# Tuning a nanobody interface one swap at a time

The target was a transposon-transfer assisting protein from Eubacteriales, possibly a single domain of it: MIEFSPDEKMMILLYSPGTRSGLIAELKMMQSQLMISEKRLLRLSESVLQKLNKMNDAEFEDMDFFE

The starting binder was a 126-residue nanobody (VHH): QVQLQESGGGLVQAGGSLTLSCAVSGLTSNIVMIGWFRQAPGKEREFVAAINLRFGNTYYTDSVKGRFTISRDNAKNTVFLQMNSLKPEDTAVYYCAAREATFDDSGNISLRFAYWGQGTQVTVSS

Folding the sequences together gives this model.
Amino acid sequence: MIEFSPDEKMMILLYSPGTRSGLIAELKMMQSQLMISEKRLLRLSESVLQKLNKMNDAEFEDMDFFE
Amino acid sequence: QVQLQESGGGLVQAGGSLTLSCAVSGLTSNIVMIGWFRQAPGKEREFVAAINLRFGNTYYTDSVKGRFTISRDNAKNTVFLQMNSLKPEDTAVYYCAAREATFDDSGNISLRFAYWGQGTQVTVSS
Repeated sequence: MIEFSPDEKMMILLYSPGTRSGLIAELKMMQSQLMISEKRLLRLSESVLQKLNKMNDAEFEDMDFFE
Repeated sequence: QVQLQESGGGLVQAGGSLTLSCAVSGLTSNIVMIGWFRQAPGKEREFVAAINLRFGNTYYTDSVKGRFTISRDNAKNTVFLQMNSLKPEDTAVYYCAAREATFDDSGNISLRFAYWGQGTQVTVSS
């Protein structure tokens, strides 16, 4: 079962338009704007992207990221 | 300063409808969501619904799905909670809240409902 960390859930809440594909697109846009010094945001977003790639749209839509 | 003011509460019979309004002023770019919470006597405050201010996507607690709708009037910075098919269990003080995103120097993300209104009473009689 794919689980997101608390920090990953916060990132999802901040960037997700509500769909898996939309979240992927927003995270990649954010990554393209990162400064070299922002390595933690890059690593966190890469971790989220890898997990999104391992799931389908229905699995994503069934998840509750709200805490 | 972010300020939130609820209105629209009152007494309504079970099965009825009520619309709550949250007037929001002083929004900054780091406010990412407006939400509704409720607190019944003797219970902890619980999440009801929220709307993302950038994308407009909405979130609901299970007990209100299909009955409550959160929406926003962008022109007036007002967030609404349309409550239909009301039940006595919905009786509570309803609070509007704004969720703030902050980033520390290391890039850690914090998402907190940091700003709260005074609350409006909703009473559903049987």

The site combined a largely hydrophobic helical patch on the target (Met10, Met11, Leu13, Leu14, Tyr15 and Leu41), a loop carrying Ser16 and Pro17, and a tail ending in Phe66 and Glu67. The nanobody covered these with its three CDR loops and part of its framework. At the edges, its Arg54 formed a salt bridge with target Glu26, and its Asn108 hydrogen-bonded to target Arg40.

Every structure and binding outcome here was computed, and none was measured at the bench. Each trial made one swap in the working design, meaning the best nanobody so far, and was judged against it. Residues are numbered sequentially along each chain, not by an antibody scheme.

## 1. R112S

Arg112, in the nanobody's CDR3, had no lasting contact with the target. Serine in its place was predicted to stabilize the complex, and R112S entered the working design. Ser112 stayed clear of the target too, so contacts did not explain the gain. A smaller, uncharged residue may have suited the loop's conformation.

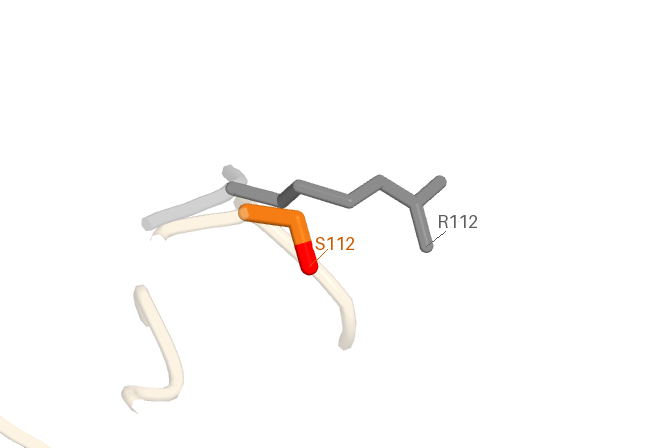
R112S with the old side chain in gray and the new in orange; target residues, blue in these close-ups, are too distant to appear. Dashes in these pictures mark polar contacts in a single prediction; a bond that most other predictions lack is treated as absent in the text.

## 2. T102Y

Thr102 of CDR3 also made no persistent contact with the target. The tyrosine variant ranked worse and was dropped. It could not be placed reliably on the target, so any explanation is tentative, but the large ring may have disturbed the loop.

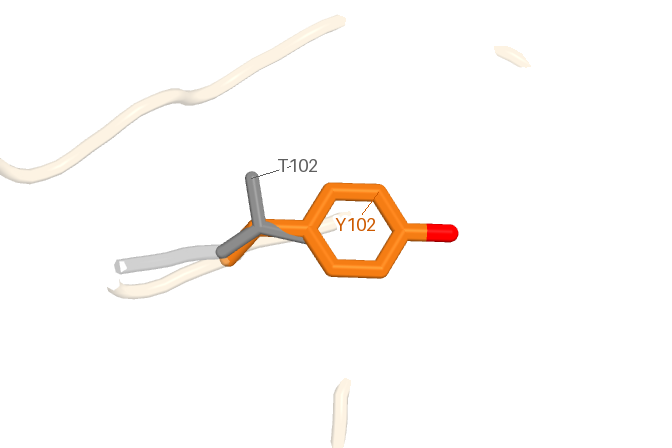
T102Y, with no target residue near enough to draw.

## 3. R99L

Arg99, at the base of CDR3, hydrogen-bonded to the backbone of target Glu67. With leucine there, the design scored far above its predecessor, and R99L joined R112S in the working design.

Leu99 itself had no regular target contact, but the surrounding interface shifted. Nanobody Asn57 lay against target Pro17 and now Gly18, and Tyr59 reached target Phe65, while nanobody Met33 and Ala50 lost touch with target Phe66. Perhaps holding a charge near this hydrophobic surface had cost more than the hydrogen bond repaid.

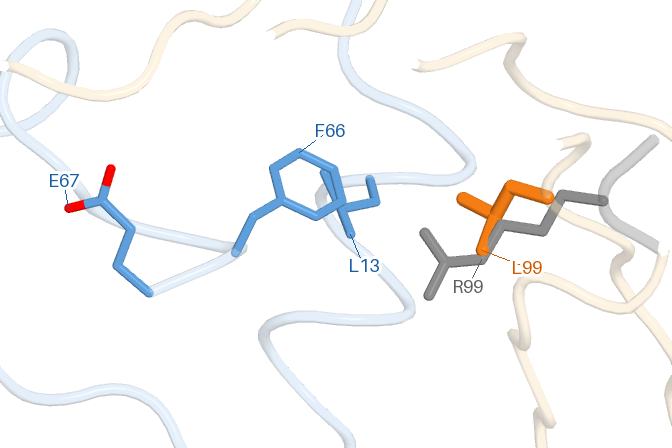
R99L with target Leu13, Phe66 and Glu67.

## 4. N52H

Asn52 in CDR2 only grazed target Leu13 and Ser16. Histidine was predicted to be harmless but no help, so the working design kept asparagine. His52 hydrogen-bonded to the backbone of target Leu13 and Leu14, and nanobody Met33 traded target Leu13 for Phe66. The new bonds may simply have replaced bonds to water.

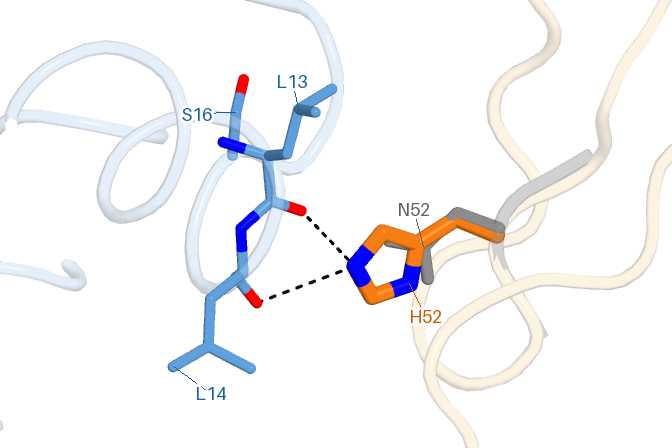
N52H with target Leu13, Leu14 and Ser16.

## 5. V32W

Val32 in CDR1 rested on target Leu14. Tryptophan was predicted to destabilize the complex severely and was rejected. Yet Trp32 touched both Leu14 and Tyr15 of the target, nanobody Ala101 and Leu111 also met Leu14, and Asn57 bonded to the target's Ser16 backbone. The added contacts probably came with strain from fitting a bulky ring into a valine-sized space.

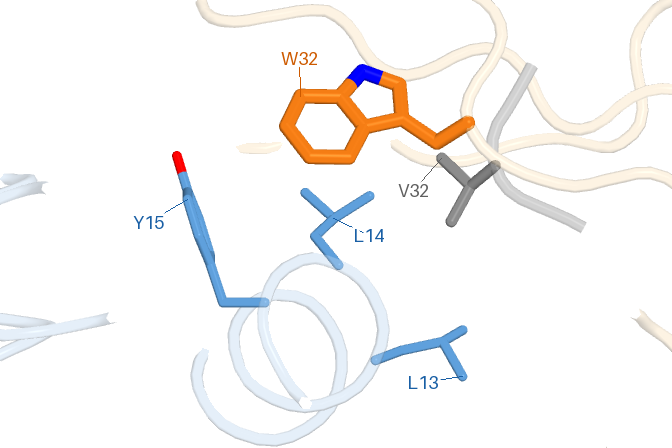
V32W with target Leu13, Leu14 and Tyr15.

## 6. Y59D

Tyr59 of CDR2 lay against target Leu13, Phe65 and Phe66. Aspartate made the nanobody much less likely to bind, by the model, and tyrosine stayed. Asp59 kept only a glancing contact with Phe66. The swap removed a broad aromatic face and put a charge beside hydrophobic side chains, and either could have been costly.

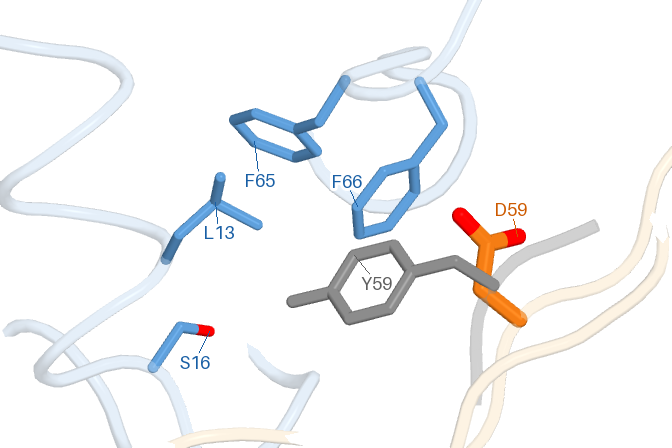
Y59D with target Leu13, Ser16, Phe65 and Phe66.

## 7. F103S

Phe103 in CDR3 leaned on target Leu14. The serine variant scored level with the working design and was not adopted. Ser103 lost that contact, while nanobody Met33 picked up target Phe66 and Ile109 picked up target Met10. Either the ring had contributed little, or these adjustments covered its loss.

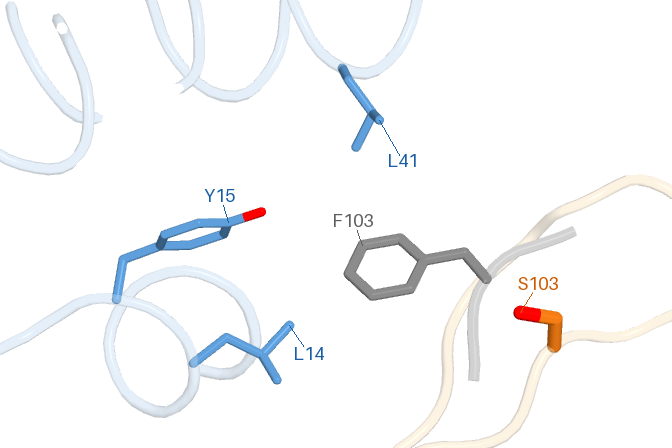
F103S with target Leu14, Tyr15 and Leu41.

## 8. F55I

Phe55 in CDR2 covered target Ser16, Pro17 and Glu26. Isoleucine ranked far worse and was discarded. Ile55 touched target Tyr15 and Pro17 instead. Among other shifts, nanobody Asn57 left target Gly18, and framework Thr61 lost a hydrogen bond to target Glu67. Aromatic rings stack well on proline, and a branched side chain probably could not reproduce that flat fit.

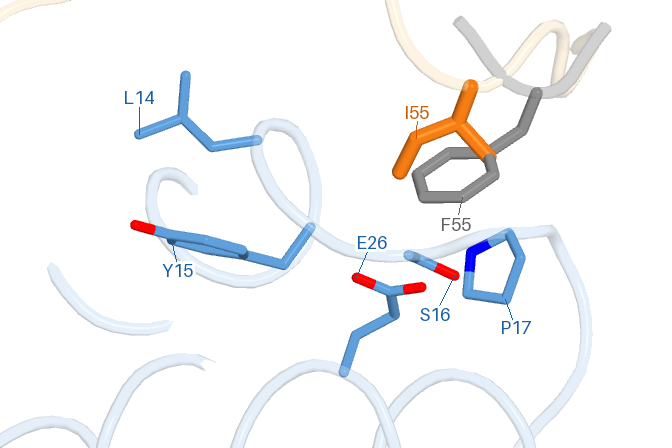
F55I with target Tyr15, Ser16, Pro17 and Glu26.

## 9. S110L

Ser110 of CDR3 just brushed target Met10. Leucine left the predicted binding essentially unchanged and was not kept. Leu110 came no more firmly into contact with Met10, suggesting that the extra hydrophobic surface had little to bury itself against.

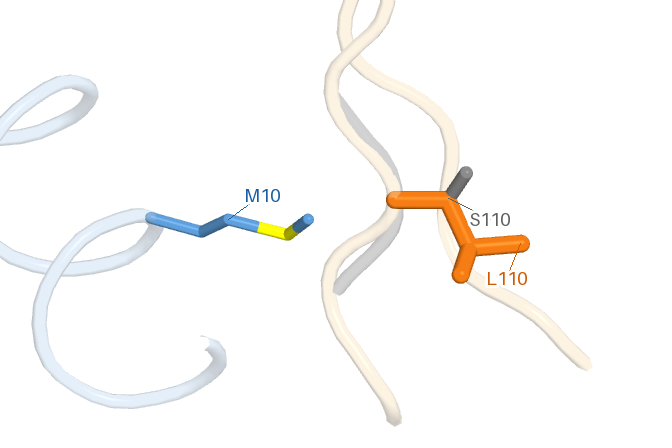
S110L with target Met10.

## 10. N52D

The nanobody's Asn52, in light contact with target Leu13 and Ser16, was next swapped for aspartate. This was predicted to be very harmful, and asparagine remained. Asp52 made no lasting target contact, and nearby Asn57 exchanged its contact with target Gly18 for a bond to the Ser16 backbone.

Aspartate nearly matches asparagine in shape, and the larger histidine had been tolerated, so charge was the likely problem. Asparagine and histidine can also donate hydrogen bonds to backbone carbonyls, which a carboxylate cannot.

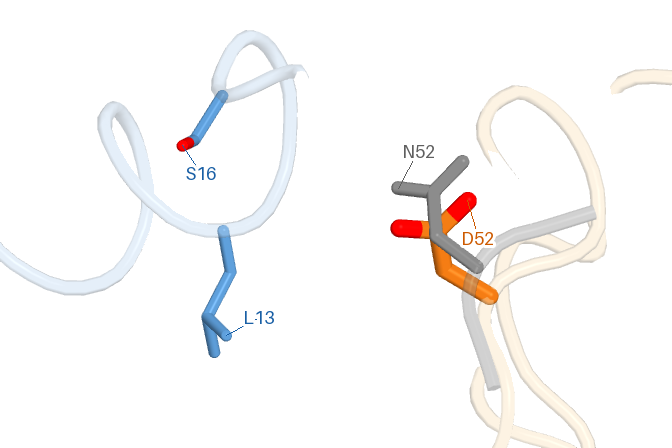
N52D with target Leu13 and Ser16.

## 11. S110H

Nanobody Ser110, at the fringe of target Met10, was changed to histidine. The variant ranked about the same, and the working design stood. Like leucine, His110 only skimmed Met10, consistent with a position that faced mostly solvent.

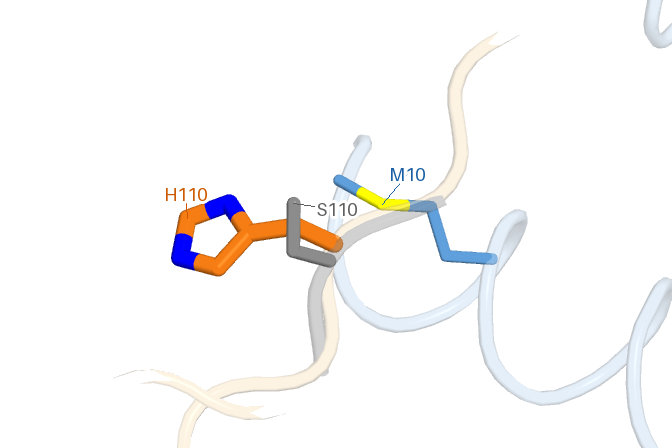
S110H with target Met10.

## 12. I109L

Ile109 in CDR3 nestled against target Met11 and Leu41. Its isomer leucine scored neither above nor below it and was not carried forward. Leu109 kept Met11, gave up Leu41, and reached target Met10 and Leu14. This broad patch apparently accepted either shape of aliphatic side chain.

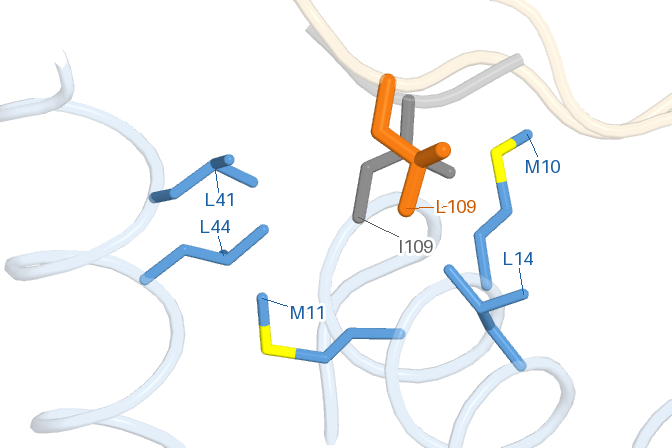
I109L with target Met10, Met11, Leu14 and Leu41.

## 13. F113Y

Phe113 of CDR3 sat against target Phe66. Tyrosine, which adds only a hydroxyl, was predicted to destabilize the complex greatly and was rejected. Tyr113 hardly reached Phe66, and the bond from nanobody Thr61 to target Glu67 disappeared. The hydroxyl may have lacked room or a polar partner, unsettling the target's tail.

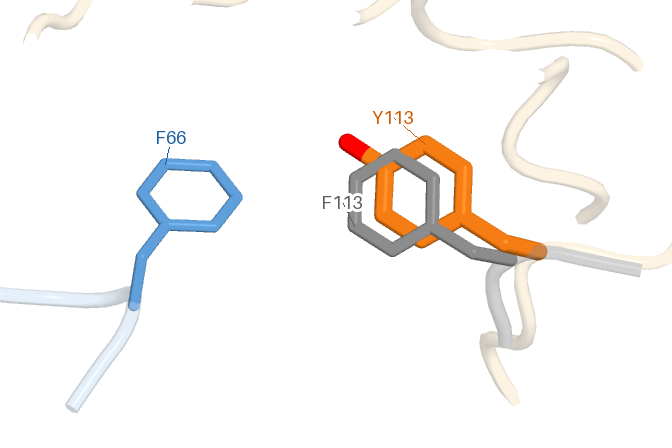
F113Y with target Phe66.

## 14. S106H

Ser106 in CDR3 made only marginal contact with target Arg40. With histidine, the nanobody was about as likely to bind, by the model, so serine was retained. His106 had no consistent contact with the target, suggesting that the original one had mattered little.

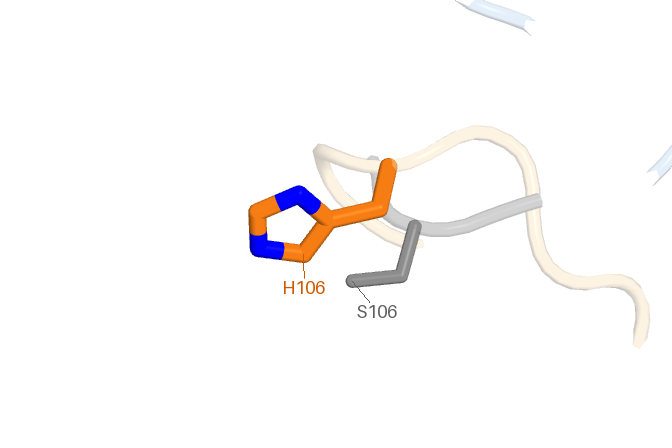
S106H, with no target residue in drawing range.

## 15. G107W

Gly107 of CDR3 lay at the edge of target Leu41. Tryptophan was predicted to be neither helpful nor harmful and was passed over. Trp107 did settle against target Glu38 and Leu41. The ring may have been too exposed to add much, or its benefit was offset by losing glycine's backbone freedom.

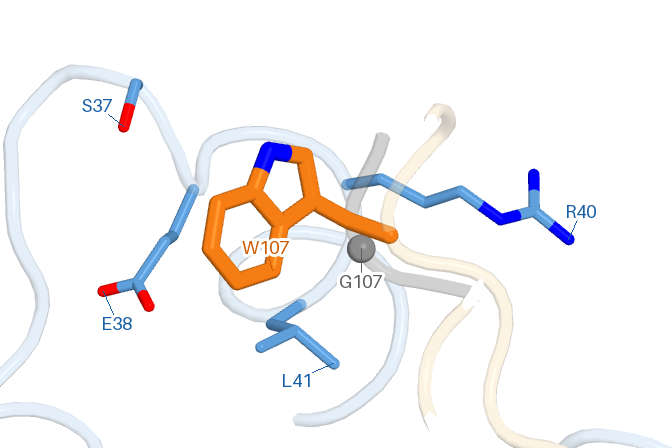
G107W with target Ser37, Glu38, Arg40 and Leu41.

## 16. A101M

Ala101 in CDR3 scarcely reached target Leu14. The methionine variant ranked alongside the working design without replacing it. Met101 made fuller contact with Leu14, and nanobody Met33 switched from target Leu13 to Phe66. Leu14, already covered by nanobody Val32 and Phe103, perhaps had little more to offer.

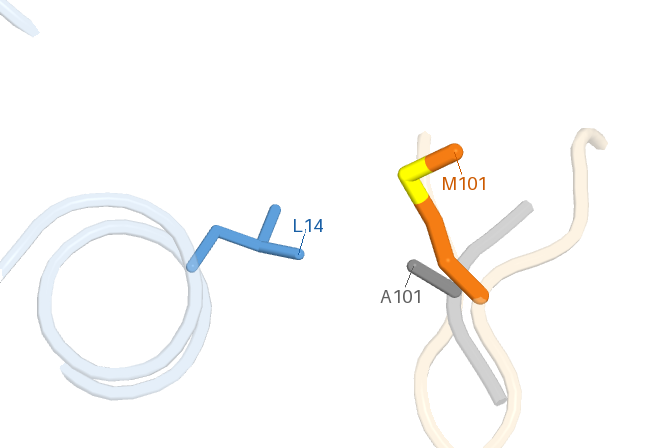
A101M with target Leu14.

## 17. L111Q

Leu111 of CDR3 fitted against target Met10 and Leu13. Glutamine scored far below it and was dropped. Gln111 held on to Met10 but lost Leu13, and new contacts from nanobody Met33 and Ala50 to target Phe66 did not compensate. A polar amide was probably a poor match for this oily surface.

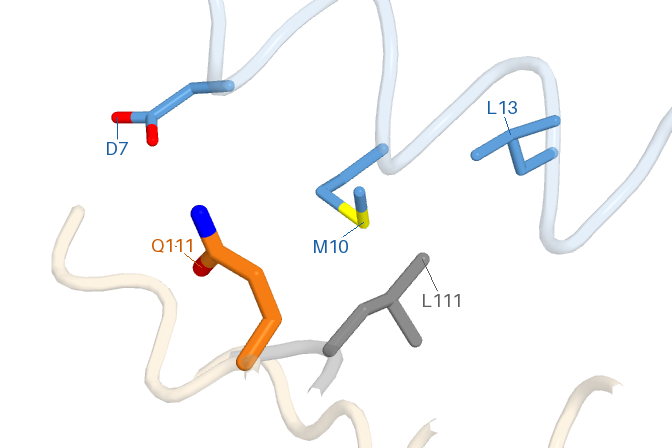
L111Q with target Asp7, Met10 and Leu13.

## 18. V32Y

Nanobody Val32, resting on target Leu14, was swapped for tyrosine. The design ranked worse, and valine stayed. Tyr32 still touched Leu14, as now did nanobody Leu111, while Met33 moved from target Leu13 to Phe66. The predicted loss was milder than with the larger tryptophan, which fitted the idea of limited room.

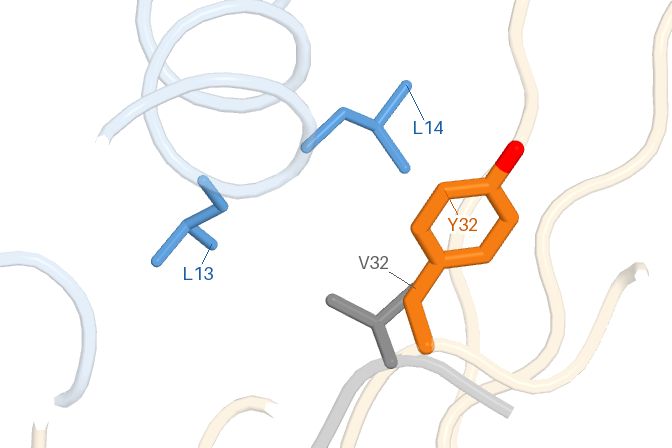
V32Y with target Leu13 and Leu14.

## The resulting design

The best design overall carried R112S and R99L: QVQLQESGGGLVQAGGSLTLSCAVSGLTSNIVMIGWFRQAPGKEREFVAAINLRFGNTYYTDSVKGRFTISRDNAKNTVFLQMNSLKPEDTAVYYCAALEATFDDSGNISLSFAYWGQGTQVTVSS

It ranked far better than the starting nanobody, and its interface was predicted with confidence. Neither new side chain made steady contact with the target, so both gains appeared to be indirect.

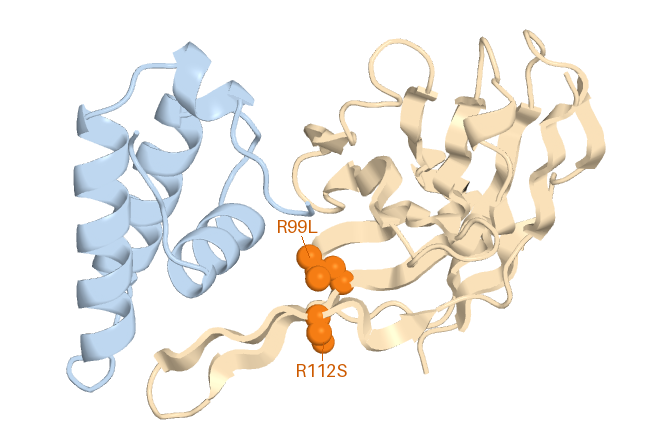
The final complex, with the target in pale blue, the nanobody in pale orange and the changed side chains as orange spheres.

## What this target wants from a binder

The predictions favored close-fitting, largely nonpolar side chains at the heart of the site. The binder did best with Phe55 over the target's Pro17 loop, Tyr59 against target Leu13, Phe65 and Phe66, and Phe113 on target Phe66. On the target's helix, the preference was for leucine at binder position 111 against Met10 and Leu13, and a compact valine at 32 against Leu14. Binder position 109 took isoleucine or leucine, and 52 took asparagine or histidine.

Polar links from binder Arg54, Thr61 and Asn108 to target Glu26, Glu67 and Arg40, respectively, edged the final interface, though none was tested directly. Binder Asp62 sat near the like-charged target Glu67, another untested feature. Binder positions 101, 103, 106, 107 and 110 tolerated the swaps tried without predicted gain, even where contacts were added.

The predictions argued against large aromatics at binder position 32, aspartate at 52 or 59, isoleucine at 55, glutamine at 111, and tyrosine at 113 or, with less structural certainty, 102. They favored uncharged residues in place of the two CDR3 arginines: leucine at 99 and serine at 112.